The starting design is a 63-residue minibinder against the archaeal molybdenum cofactor biosynthesis protein MoaE.

Target sequence: MIGIYKKGEIDLYELISSIKDHPNINKAGAIVTFTGIMRGEEADKKVERLKIDSYKEMAEKVLKKIVDEEKGNGIIDIQIVHLIGEFMPGEDLVYVVVLGAHRQECFRTIEKVVNRYKTEAPLWKKEILENGKEYWVNNSHKS

Starting design: DDRERVSFRFSIRDADGEPVWVRALASLGSSFFVPHDDQIYRVTLDEQGNVSVRRVDPSEFQQ

The structures are computed, not measured, so every effect on binding is a prediction.

The binder's second strand pairs with a target strand, with R23 and L25 hydrogen-bonding to the backbone of target W136. Binder V22, F32, V34 and P35 gather around that tryptophan's side chain, while F33, P35 and I40 rest against target W124. In the binder's helix, P58 meets target Y55 and F61 meets target M58, V62 and P122. Binder R5 forms salt bridges with target E42 and E127.

Each candidate swaps residues in the running best, initially this design, and is compared with it.

## Candidate 1

L25→E with S31→T is predicted to destabilize the complex. Binder L25 lies against target K45 and Y135. Glutamate gains a salt bridge with K45, but gives up that packing and sits near the like-charged target E127. Binder R5 also loses its salt bridges, so the new charge may upset the local network. T31 makes no steady contact. Neither swap is kept.

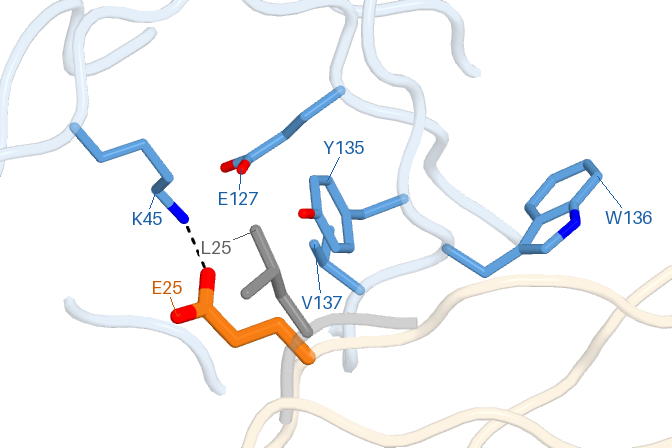
L25→E near target K45, E127, Y135 and W136, with the old side chain gray, the new one orange and target residues blue. Only one of the repeated predictions is pictured each time, with dashes for its possible hydrogen bonds; the text follows the consensus of the predictions, so the two can differ.

## Candidate 2

For S27→D and P35→V, the predicted effect is about neutral. In a binder loop, aspartate turns serine's glancing contacts with target N138 and H141 into hydrogen bonds. Valine at 35 still touches target W124 but loses W136. A gain and a loss may be cancelling, and the running best stays.

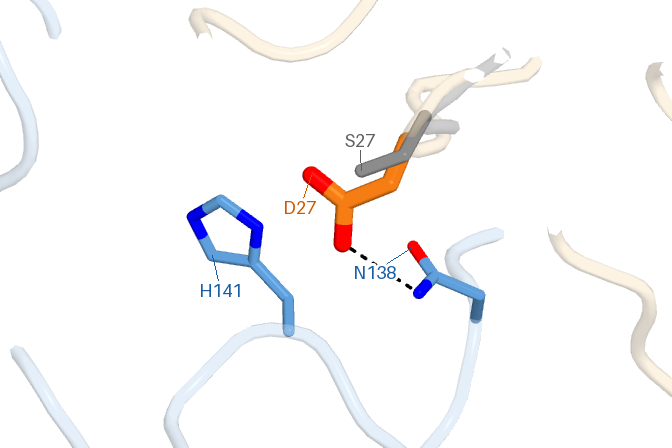
S27→D with target N138 and H141.

## Candidate 3

V22→F and F61→L leave predicted stability essentially unchanged. Position 22 still contacts target W136, now joined by binder F10. The smaller leucine at 61 keeps target M58 and P122 but no longer reaches V62. The pair is not carried forward.

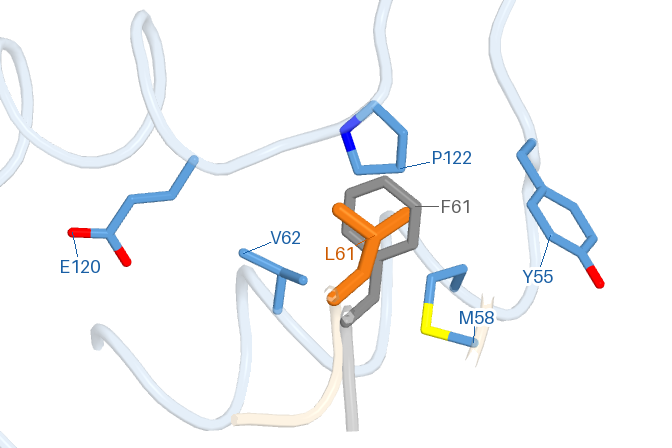
F61→L among target Y55, M58, V62 and P122.

## Candidate 4

S27→D, this time with P58→F, is predicted to stabilize the complex. Binder D27 hydrogen-bonds to target N138 and forms a salt bridge with target K142, though it lies near the like-charged E42. F58 contacts target Y55, as proline did. The added polar bonds, with binder P35 intact, are a plausible explanation, but neither swap is tested alone. This becomes the running best.

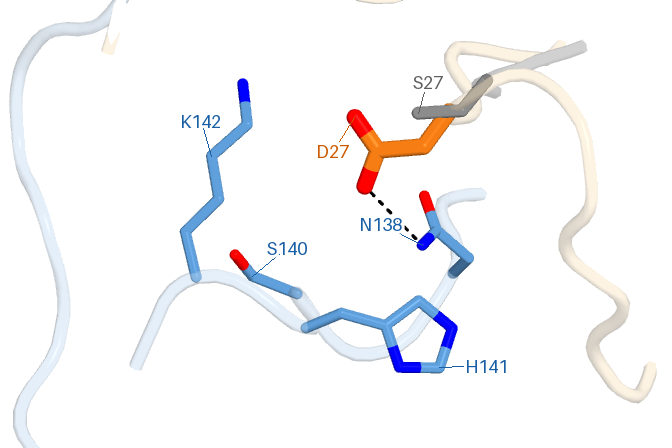
S27→D beside target N138, S140, H141 and K142.

## Candidate 5

The predicted effect of D1→V, R23→I and P35→Q is strongly negative. Binder I23 preserves the strand pairing and the contact with target Y135, and V1 loses only a faint touch. Q35, however, loses target W136, as does binder F32, and D27 drops its backbone bond to target N138. Looser packing around the tryptophan may contribute. All three swaps are discarded.

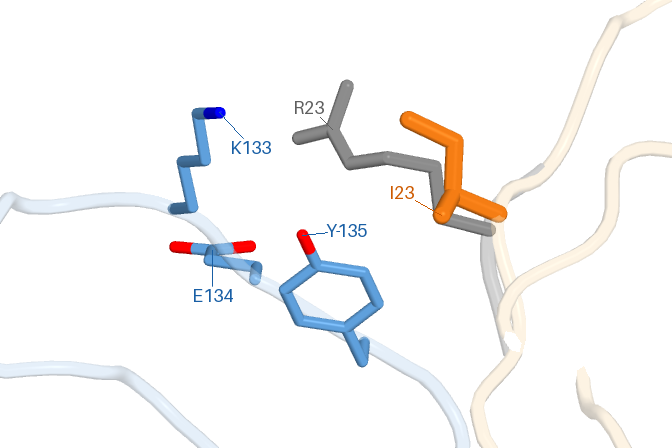
R23→I next to target K133, E134 and Y135.

## Candidate 6

R23→E plus A24→Q is predicted to destabilize the complex severely. Both lie in the binder's pairing strand, where R23 rests on target Y135 and A24 just brushes Y135 and W136. The variant cannot be placed reliably, so its contacts are unknown. Reversing a charge near target E134 or crowding the strand could be responsible. The running best stands.

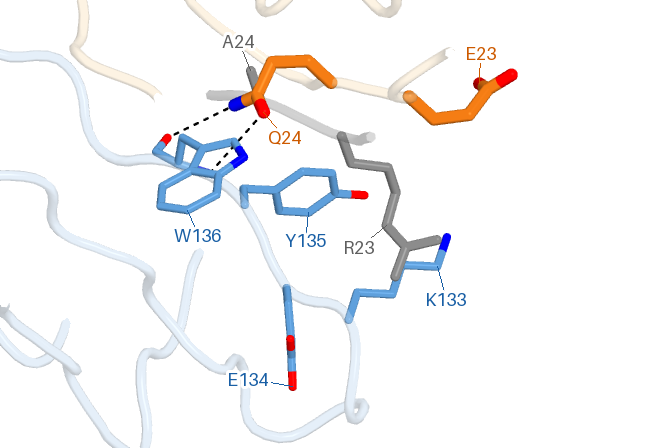
R23→E and A24→Q with target K133, E134, Y135 and W136.

## Candidate 7

With V22→L and F58→P, the predicted effect is positive. Leucine keeps the contact with target W136, and binder F10 now reaches that ring too. The restored proline still meets target Y55, so an aromatic ring appears unnecessary at 58. Leucine may fit the pocket better, although F10 made the same contact in candidate 3 without a net gain. Both swaps enter the running best.

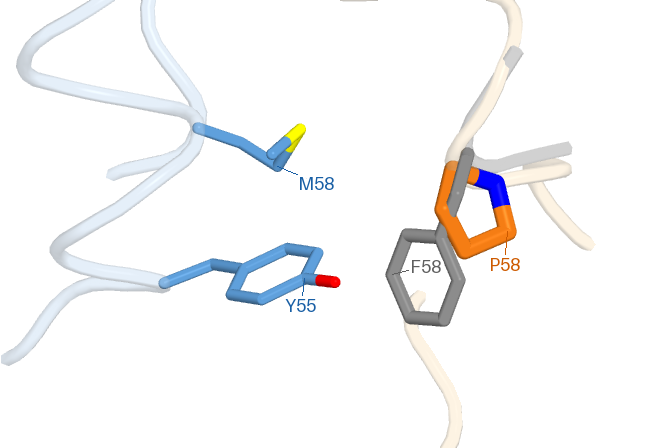
F58→P near target Y55 and M58.

## Candidate 8

Together, E4→A, P35→A and Q62→N have a negative predicted effect. Binder position 4 loses its contact with target A43, while N62 gains a hydrogen bond to target K61. Alanine at 35 retains target W124 but not W136, as with valine and glutamine, suggesting that proline's ring is what spans the two tryptophans. These swaps are dropped.

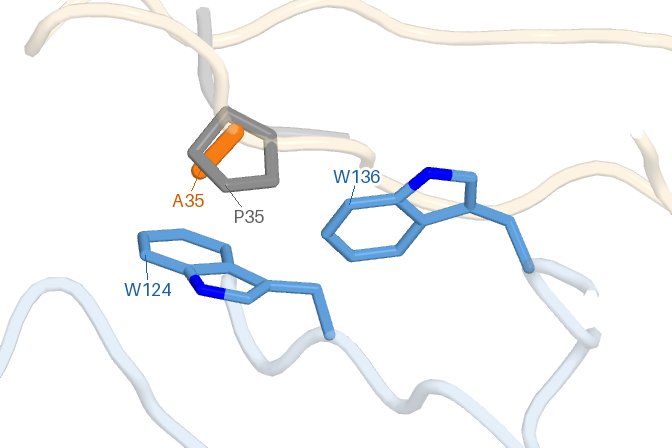
P35→A with target W124 and W136.

## Candidate 9

R23→P and Q63→R are predicted to destabilize the complex greatly. In the running best, binder R23 hydrogen-bonds to the backbone of target E134 as well as pairing with W136, and the backbone of binder Q63 bonds to target K65. No dependable binding arrangement emerges for the variant. Proline cannot supply arginine's side-chain bond, and R63 may be repelled by the lysine. Neither is adopted.

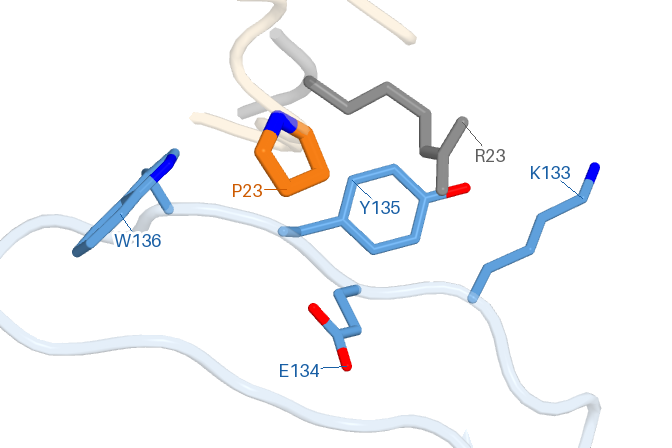
R23→P, overlaid on the earlier design's pose, with target K133, E134, Y135 and W136.

## Candidate 10

The predicted effect is negative for L25→R, I40→M and F61→V. Binder R25 and M40 keep their predecessors' partners, though R25 brings a positive charge against target K45. V61 leaves target M58 and V62, touching Y55 and W124 while keeping P122. Binder F10 also loses target W136. The cost cannot be assigned to one swap, and the running best is unchanged.

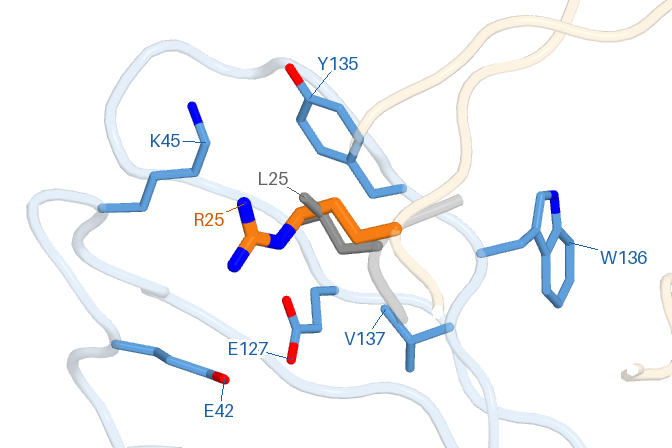
L25→R among target E42, K45, E127, Y135 and W136.

## Candidate 11

A15→R with Q63→R is predicted to destabilize the complex. Binder position 15 has no steady target contact either way. R63 loses the backbone bond to target K65, perhaps because the positive side chains avoid each other. Hydrogen bonds from binder R3 to target K142 and binder R42 to target T119 also disappear. Both swaps are set aside.

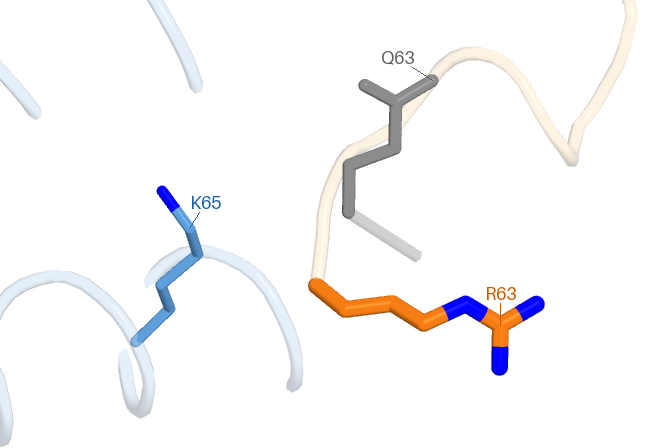
Q63→R beside target K65.

## Candidate 12

E4→P, Y41→F and Q62→L have a positive predicted effect. Where binder Q62 only grazed target M58 and K61, leucine settles against both, a natural match for methionine and the hydrocarbon stem of lysine. P4 gives up target A43, F41 stays off the interface, and binder F61 loses target V62. L62 offers the most visible explanation, though the other swaps could act through the binder's fold. All three join the running best.

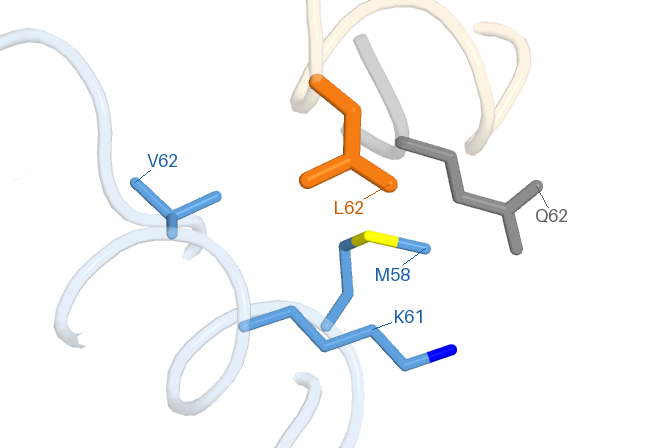
Q62→L with target M58, K61 and V62.

## Candidate 13

For R23→P with S30→T, the predicted effect is negative. Unlike in candidate 9, the binder stays in place, with P23 still touching target Y135 and bonding to the W136 backbone. The bond to target E134 is gone, which may explain some of the cost. T30 keeps serine's contact with target N138, while binder D27 loses its packing there. The running best is retained.

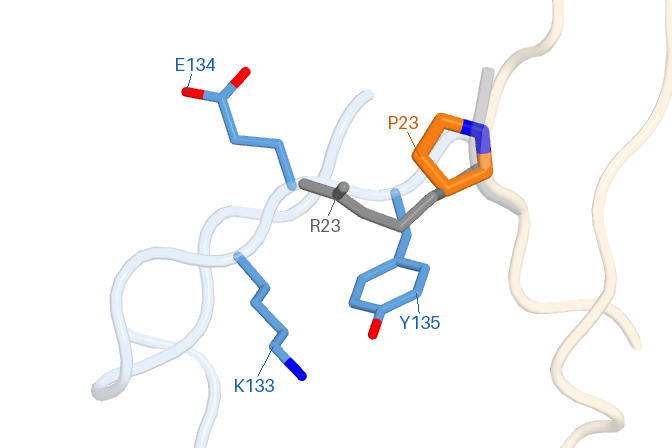
R23→P near target K133, E134 and Y135.

## Candidate 14

F10→L, R23→M and A24→P are predicted to destabilize the complex sharply. The swaps remove a binder ring that touches target W136, replace the arginine that bonds to target E134, and put a proline within the pairing strand. Any of these could matter, but the variant's position is too uncertain to tell. None is carried forward.

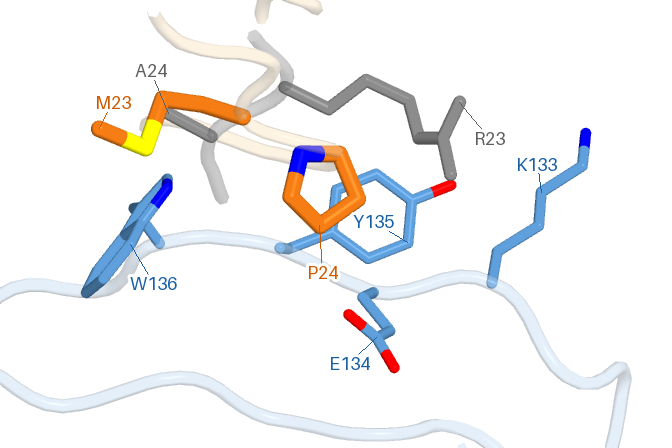
R23→M and A24→P, overlaid on the earlier design's pose, with target K133, E134, Y135 and W136.

## Candidate 15

A large negative effect is predicted for A24→K and R42→Y. Beforehand, binder A24 only skims target Y135 and W136, and binder R42 only skims target T119. Afterwards the model finds no reliable placement. Such light contacts do not explain the loss, though crowding or a disturbed binder fold might. The swaps are rejected.

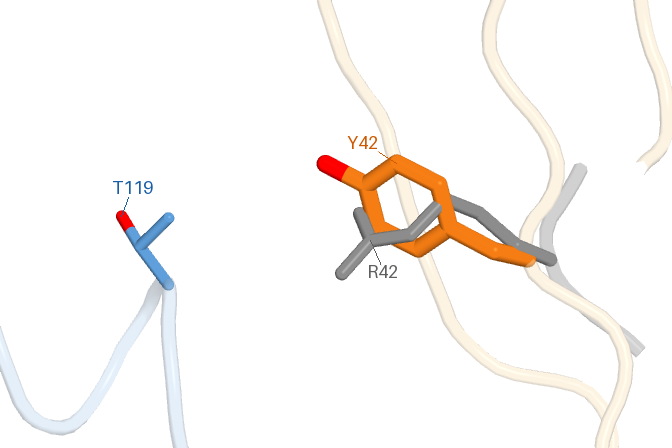
R42→Y, overlaid on the earlier design's pose, beside target T119.

## Candidate 16

E18→R, A24→G and D27→P are predicted to destabilize the complex substantially. Binder position 18 stays off the target, and G24 touches it as lightly as alanine did, though glycine may loosen the strand. Proline at 27 has neither a backbone NH nor a charge, and it loses the hydrogen bonds to target N138 and the salt bridge with K142. Binder S30 also leaves N138. The running best holds.

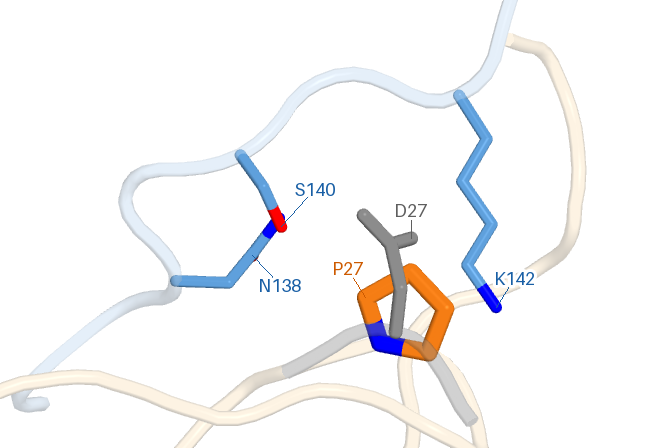
D27→P with target N138, S140 and K142.

## What the predictions favor

The best design overall is candidate 12, which differs from the start by E4→P, V22→L, S27→D, Y41→F and Q62→L. Its predicted effect relative to the start is strongly positive, and its interface is modelled with confidence.

Final design: DDRPRVSFRFSIRDADGEPVWLRALADLGSSFFVPHDDQIFRVTLDEQGNVSVRRVDPSEFLQ

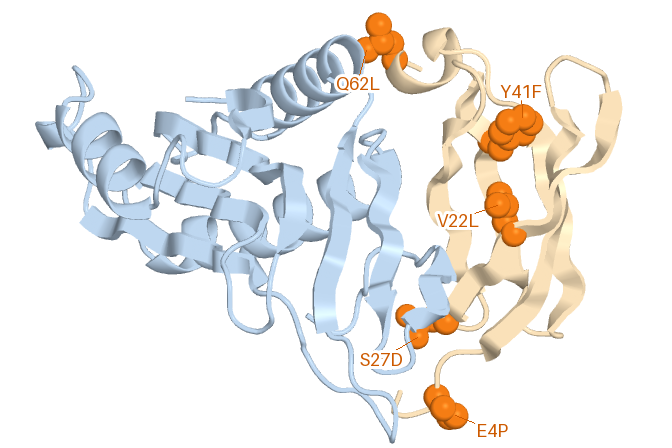
The whole final complex, with the target pale blue, the binder pale orange and side chains that differ from the start as orange spheres.

The predictions favor a binder strand paired with target W136, with nonpolar side chains enclosing its ring: binder F10, L22, F32, V34 and P35. Proline at 35 also reaches target W124, alongside binder I40. Along the pairing strand, the favored residues are arginine at 23 to bond with target E134, alanine at 24, and leucine at 25 against target K45 and Y135.

At the edges, the models favor aspartate at 27 for target N138 and K142, and retain binder R5 opposite target E42 and E127. The binder's helix presents nonpolar P58, F61 and L62 to the patch around target Y55, M58 and P122.

The predictions argue against a charge at binder position 25, arginine at 63, proline at 27, and replacing R23, A24 or P35. Every candidate that changes A24 fares much worse, despite its light contact. Because swaps always come in groups, these preferences are inferences from recurring patterns and modelled contacts.